Editing a minibinder against a GntR-type helix-turn-helix domain

The surface this binder covers combines a helical face, where polar and hydrophobic side chains mix, with the strands and loop beside it. It belongs to an HTH gntR-type domain-containing protein from Psychrobacter sp. KH172YL61. All the structures and binding outcomes here come from computation, and none has been measured.

Target sequence: MKKFEEICLIVIDDIKAGRKKVGDKIPSIRAMAEKHKVSKNTVITAYNKLLEQHWIKALPKSGFLCGRGFVQHTHAKRDPVLYRY

Starting binder, 80 residues: SFEEKLKLFRRIFGGFLSDKQIKLIVNILDNSGVIKKYEKDFERLAKKKNISKKDIRKLFKKLAKRDPAAAVIYMMLEND

Here is the predicted structure of the unmutated complex.
């Protein structure tokens, strides 16, 4: 598994587990790179993927935010569109 | 072509970022369609006699409001 995929799964797991809710702060690129001992480029790649799949949002003044709650209303299952299933 | 796009972004970022980072940025922006969508804006920036970090950040801040790929690049630039 590529390092950027590991970063993606870490963020997605936090959201699925309810540890991150819509609007919650996601660590900066630098903070995530330091925490997981990976390059900034690895985190940039991961965050771009998470943005494409709508797991997170990027707002110029707010940074990165959780963009989707996995257990919103009746959303107990994964959203298949985000995984292209 | 990718090489033409890379040449353009080396002109913009060459004094500020490594070639490895420039290639990553071009890949992200090309795959998202942002380079094609804002081609004139990037070309105008690349033609400036003295390209500053402020000029680059200003453009990406504008694009970040519309395009997530540009927002990733903006966030990267903001934390240099």
């Amino acid at each position: 598994m590529k390092k950027f995929e590991e970063i993606c799964l870490i963020v997605i797991d936090d959201i699925k587990a309810g540890r991150k809710k819509v609007g919650d702060k996601i660590p900066s690129i630098r903070a995530m790179a330091e925490k997981h001992k990976v390059s900034k480029n690895t985190v940039i790649t991961a965050y771009n993927k998470l943005l494409e799949q709508h797991w997170i949002k990027a707002l110029p003044k707010s940074g990165f935010l959780c963009g989707r709650g996995f257990v919103q209303h009746t959303h107990a299952k994964r959203d298949p569109v985000l995984y292209r299933y | 072509s990718f090489e033409e796009k890379l040449k353009l972004f080396r002109r913009i970022f060459g004094g500020f970022l490594s070639d490895k980072q420039i290639k990553l940025i071009v890949n992200i922006l090309d795959n998202s369609g942002v380079i094609k969508k804002y081609e004139k804006d990037f070309e105008r920036l690349a033609k400036k006699k003295n390209i500053s970090k402020k000029d680059i950040r200003k453009l990406f801040k504008k694009l970040a409001k519309r395009d997530p790929a540009a927002a990733v690049i903006y966030m990267m630039l903001e934390n240099d």

In the starting model, the binder's second helix lies along the target's helical face, with L24 against target N41 and I44, and I28 against target N48. The binder's fifth helix makes the remaining close contacts. Its P68, V72 and M76 cover target L51, N48 and I44, while its Y74 and M75 reach the strands and loop. Edits always refer to binder residues, and each design is built on, and compared with, the best design so far.

1. The first design is Q21H/V34I. Q21, in the second helix, only grazes target N41, and V34, in the third, has no regular contact with the target. The modelled interface deteriorates sharply, and the binder no longer settles into a reliable pose. With two edits made together and no dependable structure to inspect, this design cannot tell us which is responsible. Neither is kept.

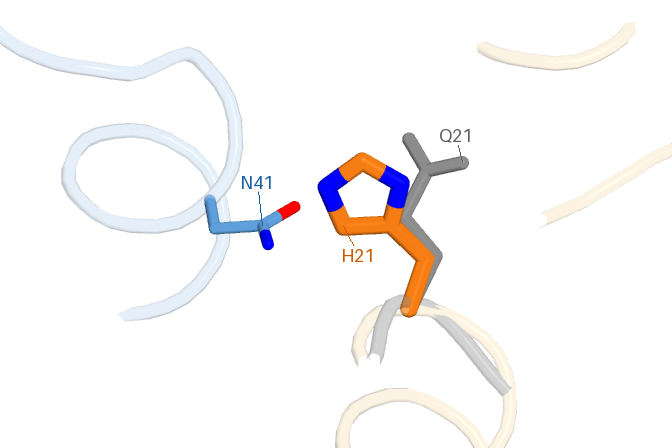
Q21H near target N41, with the variant laid onto the earlier pose and, as in all the close-ups, the old side chain gray, the new one orange and target residues blue. These views use one predicted model apiece and draw its polar contacts as dashes; only those that persist from model to model count as bonds in the text.

2. K20D reverses a charge in the second helix, where the lysine just brushes target N41. By the model, the binder is about as likely to bind as before. The aspartate brushes N41 too, and binder V72 loses its contact with target N48. Charge seems to matter little at this peripheral position, and K20 stays.

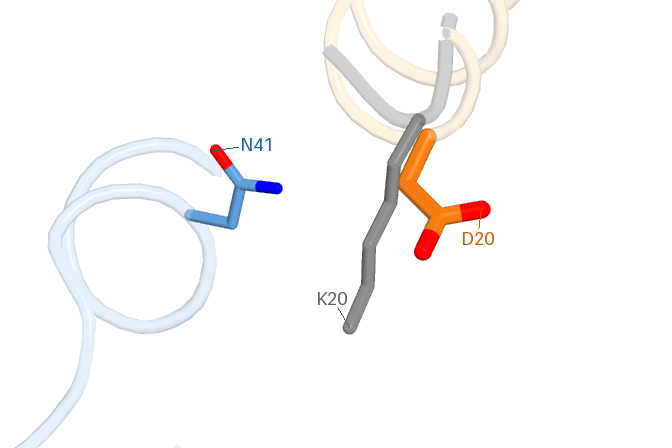
K20D beside target N41.

3. M76E puts an acid in place of a fifth-helix methionine that rests on target I44. The modelled interface deteriorates. The glutamate still lies against I44 and forms a salt bridge with target K40, while binder V72 trades target N48 for F64. The salt bridge probably does not repay the cost of putting a charge against a hydrophobic side chain, so methionine is retained.

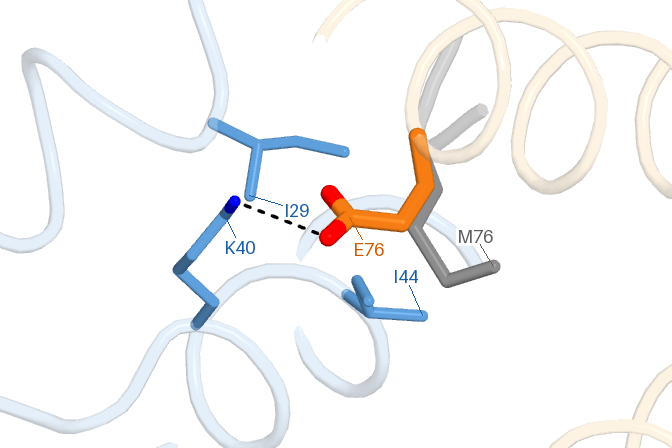
M76E with target I29, K40 and I44.

4. Next comes A64Y/M75E. A64, in the fourth helix, is barely in reach of target P60, whereas M75 spreads across target A58, L59, P60, G63 and F64. This design is less likely to bind, by the model. The tyrosine lies over target A58, L59 and P60 and hydrogen-bonds to the L59 backbone, but the glutamate keeps only F64. Binder K65 picks up P60 as Y74 loses it, and binder V72 moves from target L51 to I44. Losing the methionine's broad cover may outweigh what the tyrosine adds, though their effects are not separated. Both edits are dropped.

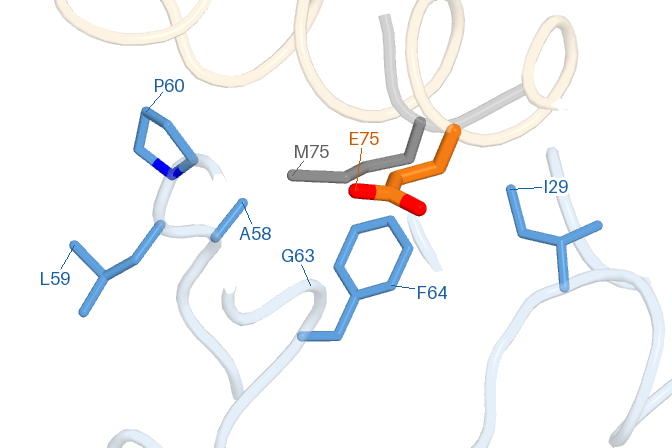
M75E with target I29, A58, L59, P60, G63 and F64.

5. L24M/M75D alters both contacting helices: L24 sits against target N41 and I44, and M75 covers the target's strands and loop. The modelled interface deteriorates badly, leaving no trustworthy pose. One edit exchanges a branched side chain for a flexible one and the other exchanges a long hydrophobic side chain for a short acid. Either could disturb the fit, and the starting design remains the best so far.

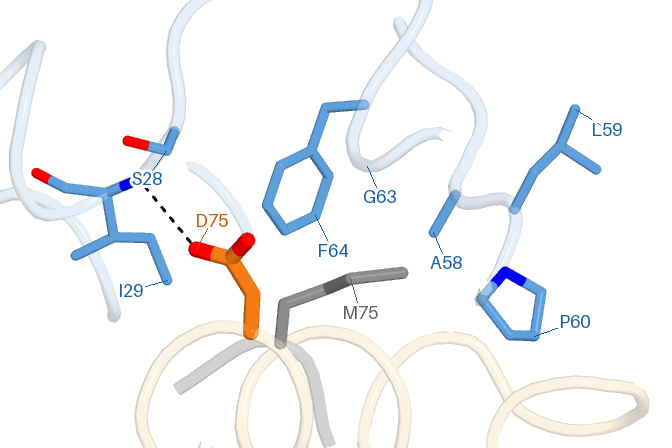
M75D with target S28, I29, A58, L59, P60, G63 and F64.

6. A69H enlarges a fifth-helix residue that makes only glancing contact with target N48. The modelled interface improves. The histidine rests on target L51, and binder A64 closes onto target P60, although binder V72 loosens from N48 and L51 and binder M75 leaves P60. The ring plausibly covers a part of the leucine that alanine cannot reach, while being polar enough for the edge of an interface. A69H is carried forward.

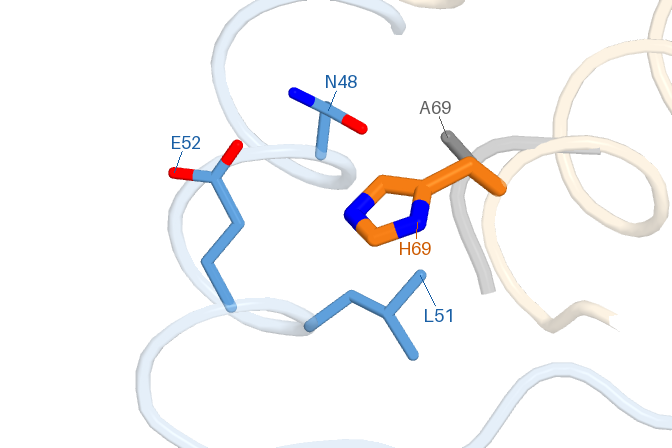
A69H with target N48, L51 and E52.

7. M75D is now made alone, on the design carrying H69, where the methionine contacts target A58, L59, G63 and F64. The result is less likely to bind, by the model. The aspartate lies against target I29 and F64 and accepts a hydrogen bond from the I29 backbone, and binder V72 gains F64. A backbone NH near the start of a helix is a good partner for a carboxylate, but here that bond apparently does not make up for the packing surrendered on the strands and loop. The edit is not kept.

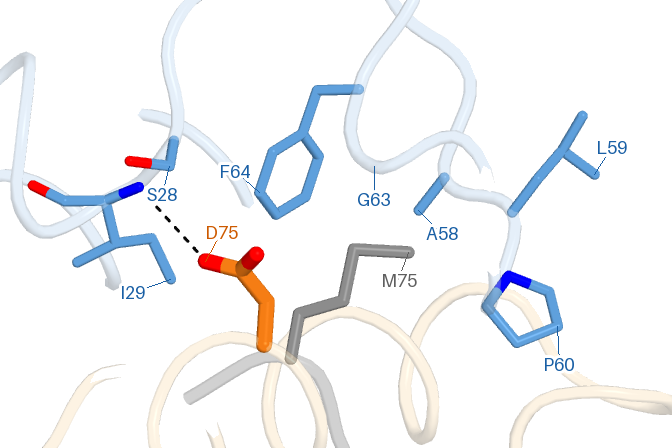
M75D with target S28, I29, A58, L59, P60, G63 and F64.

8. Q21H, on its own, replaces the glutamine that skims target N41. Binding becomes much less likely, by the model, and no dependable pose emerges. The histidine is thus enough to do the damage here, and may have done so in the first design too. So light a contact does not explain so large an effect. Q21 stays.

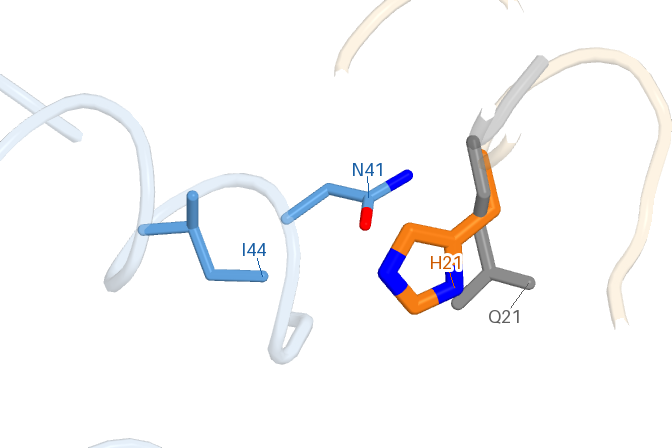
Q21H with target N41 and I44.

9. D80N removes the side-chain charge from the binder's last residue, which sits in a loop at the fringe of target R30. The modelled interface deteriorates severely, with no well-defined pose. It is tempting to invoke a lost attraction to the arginine, but the aspartate hardly touches it, and the contacts leave the result unexplained. The edit is discarded.

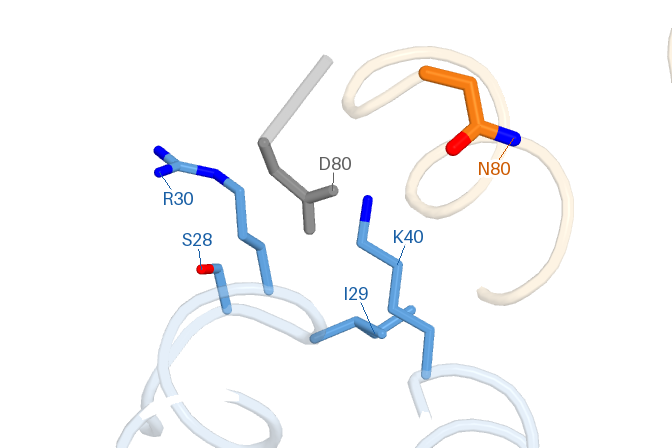
D80N with target S28, I29, R30 and K40, the variant laid onto the earlier pose.

10. L24Y swaps in an aromatic residue for the leucine that lies on target N41 and I44. By the model, this binder is far less likely to bind, and it cannot be placed with confidence. A tyrosine may be too bulky for the space between the two helices. Both designs that alter L24 lose their pose, though only this one isolates the position. Leucine is retained.

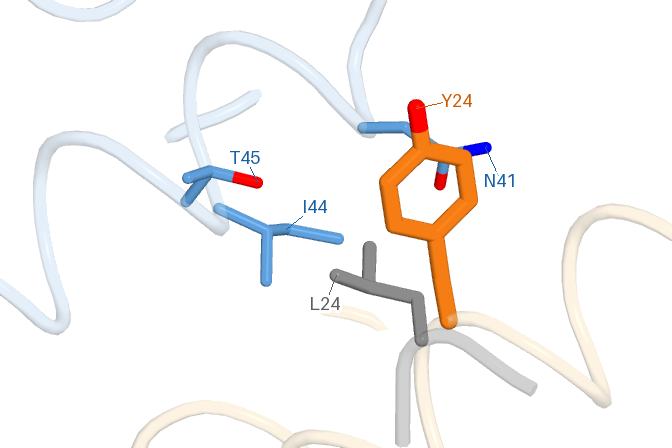
L24Y with target N41, I44 and T45.

11. A64I/Y74W enlarges two binder residues, in the fourth and fifth helices, that both lie against target P60. A steep deterioration of the modelled interface follows, and the pose becomes uncertain. Crowding around the proline is conceivable, but the pair does not reveal which side chain is at fault. Neither goes forward.

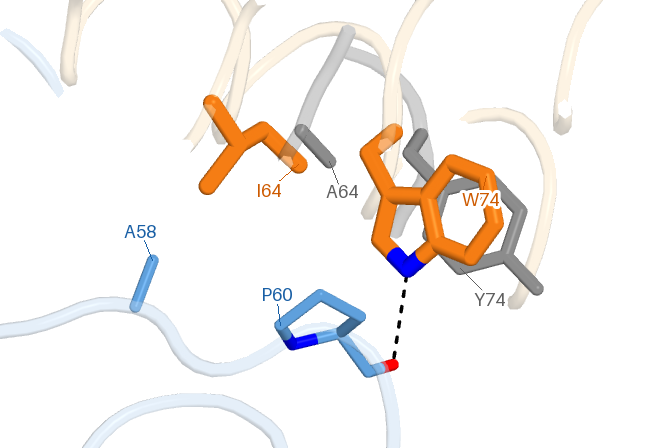
Y74W and A64I with target A58 and P60.

12. A64I is then made singly, changing the alanine on target P60 and leaving binder Y74 alone. The design is much less likely to bind, by the model, and lacks a reliable pose. Isoleucine therefore suffices for the loss, and the effect of the tryptophan remains unknown. Size alone is a poor explanation, since tyrosine found room here in design 4, albeit with different neighbours. Branching close to the backbone may be the difficulty. A64 stays.

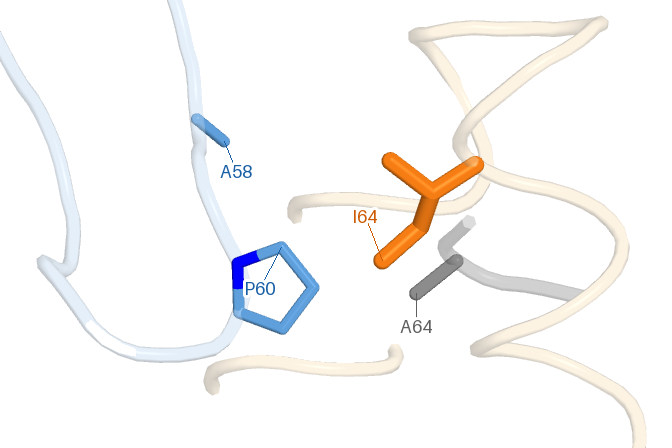
A64I with target A58 and P60.

13. Q21I tries a hydrophobic residue in place of the glutamine at the margin of target N41. The modelled interface deteriorates greatly, and no convincing pose is found. Histidine and isoleucine differ widely in chemistry, so perhaps the position needs glutamine's slim, flexible, polar shape, though the contacts offer no direct evidence. The glutamine is kept.

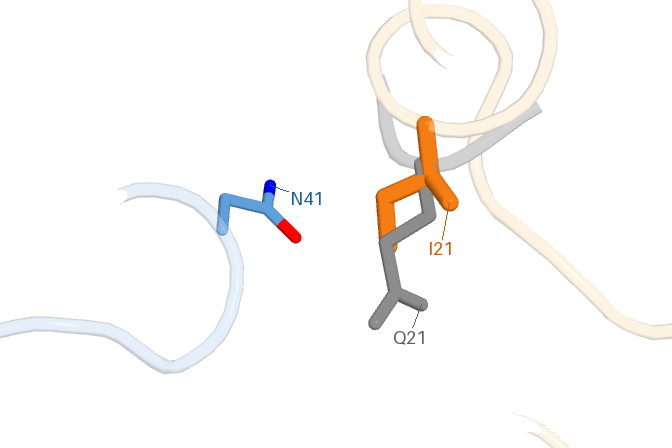
Q21I beside target N41.

14. M76K places a positive charge where the methionine meets target I44. The model makes binding far less likely and gives no settled pose. Both charges have now fared worse than methionine, which suggests that I44 favors a nonpolar partner. Lysine may suffer more because it could be repelled by target K40, with which glutamate could pair. M76 remains.

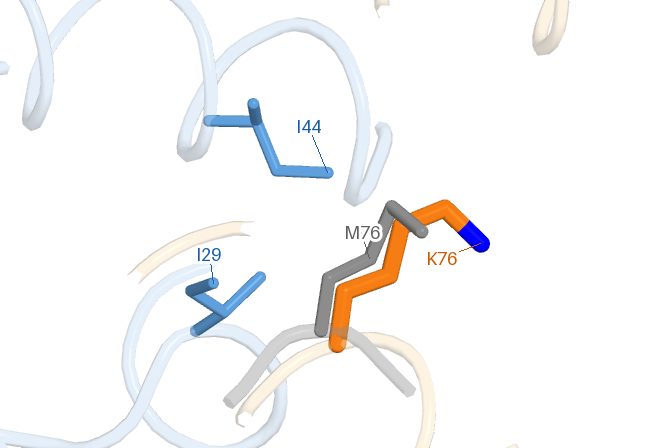
M76K with target I29 and I44.

15. K61E reverses a charge in the binder's fourth helix, at a residue with no lasting target contact. The modelled interface is essentially unchanged. The glutamate makes no lasting contact either, and the only gain is binder V72 meeting target F64. The position probably lies too far outside the interface for its charge to count, and the edit is not adopted.

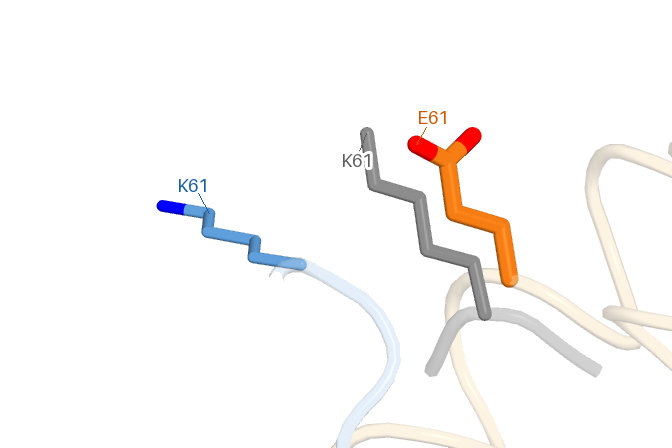
The binder edit K61E, shown with the target's own K61.

16. V72I/M75D changes residues a turn apart in the fifth helix. V72 is by now only loosely in touch with target I29, I44, L51, A58 and F64, while M75 lies on target A58, L59, G63 and F64. The modelled interface improves greatly. The isoleucine fits against target N48, L51 and F64. The aspartate contacts target S28, I29 and F64 and hydrogen-bonds to the I29 backbone, and binder A71 comes to rest on target L59. Because M75D alone was a setback on the same background, V72I is what reverses the outcome, perhaps by filling a hollow that valine leaves partly empty. Whether isoleucine needs the aspartate is untested. Both edits are carried forward.

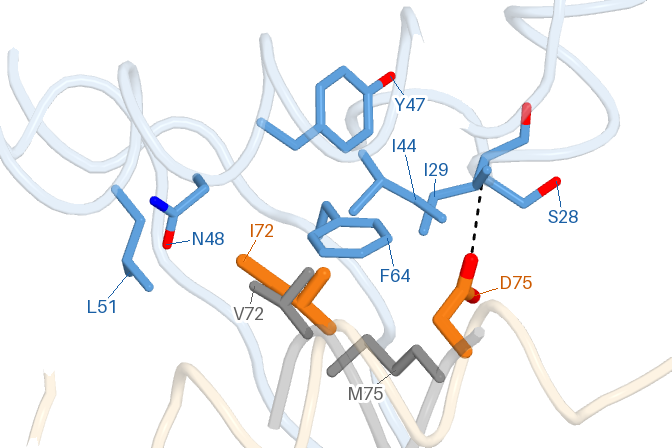
M75D and V72I with target S28, I29, I44, Y47, N48, L51 and F64.

17. H69A restores the original alanine in place of the histidine lying on target L51. The binder becomes far less likely to bind, by the model. The alanine has no consistent target contact, and binder A64 and A71 lose target P60 and L59, respectively. Binder I72 gains target I44 and binder D80 forms a salt bridge with target K40, but these do not compensate. The histidine seems to help seat the binder against the strands and loop as well as covering L51, and it stays.

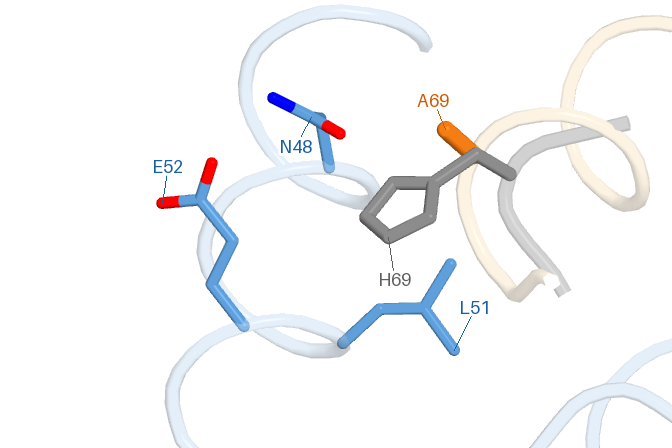
H69A with target N48, L51 and E52.

18. D80Y puts an aromatic residue at the binder's C-terminus, where the aspartate scarcely reaches target R30. By the model, this design is more likely to bind. The tyrosine itself makes no persistent contact, but binder E78 now lies against R30 and forms a salt bridge with it. The benefit may be indirect, through a rearranged tail. Removing the charge cannot be the whole reason, since asparagine did so badly here on an earlier background. D80Y is carried forward.

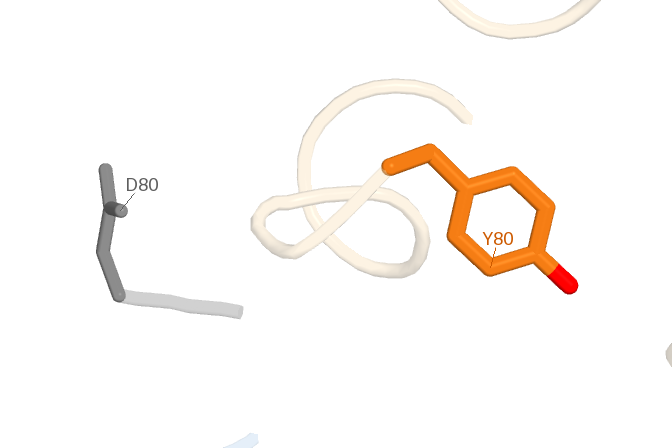
D80Y, with the old binder laid onto the new pose and no target residue near enough to draw.

19. Y74R replaces the fifth-helix tyrosine that rests on target P60. The modelled interface deteriorates markedly. The arginine finds no stable contact, and the binder adopts a different pose. Aromatic rings pack well against proline, and a flexible, charged side chain probably cannot hold this edge in the same way. Y74 is retained.

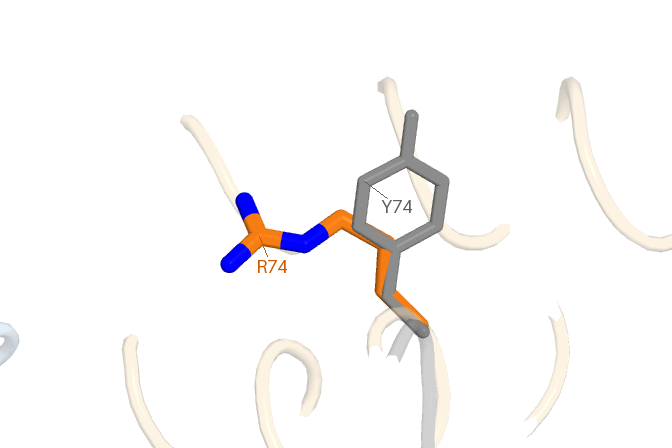
Y74R, with the old binder laid onto the new pose and no target residue near enough to draw.

The best design overall is design 18, which carries A69H/V72I/M75D/D80Y. By the model, it is far more likely to bind than the starting design, and its interface is predicted with confidence.

Final binder: SFEEKLKLFRRIFGGFLSDKQIKLIVNILDNSGVIKKYEKDFERLAKKKNISKKDIRKLFKKLAKRDPHAAIIYDMLENY

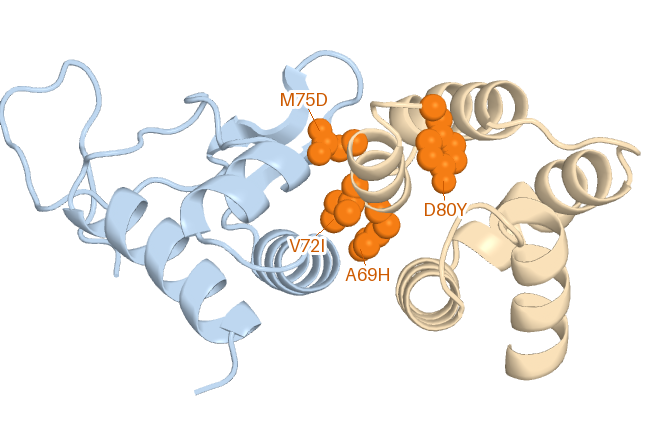
The final complex, with the target pale blue, the binder pale orange and the side chains that differ from the start shown as orange spheres.

The predictions favor a binder that covers the target's exposed hydrophobic side chains closely, with its fifth helix supplying most of the contacts. Target L51 is covered by binder P68, H69 and I72, with a histidine ring preferred to alanine at 69 and the isoleucine also reaching target N48 and F64. Along the helical face, binder I28 meets N48, while target I44 appears to want medium-sized nonpolar partners, leucine at 24 and methionine at 76. At the strands and loop, the favored arrangement has alanines at binder 64 and 71 and an aromatic residue at 74 against target P60.

Polar contacts complete the modelled interface. Binder D75 bonds to the target I29 backbone, although it is favored only alongside I72. In the tail, with tyrosine at 80, binder E78 forms a salt bridge and N79 a hydrogen bond with target R30.

The predictions argue against either charge at binder position 76, tyrosine at 24, isoleucine at 64 and arginine at 74. They also disfavor replacing Q21 with histidine or isoleucine, or D80 with asparagine, even though those residues hardly touch the target. Charge reversals at binder 20 and 61 make little difference, and a new salt bridge or hydrogen bond is not in itself enough to improve predicted binding when nonpolar packing is given up for it.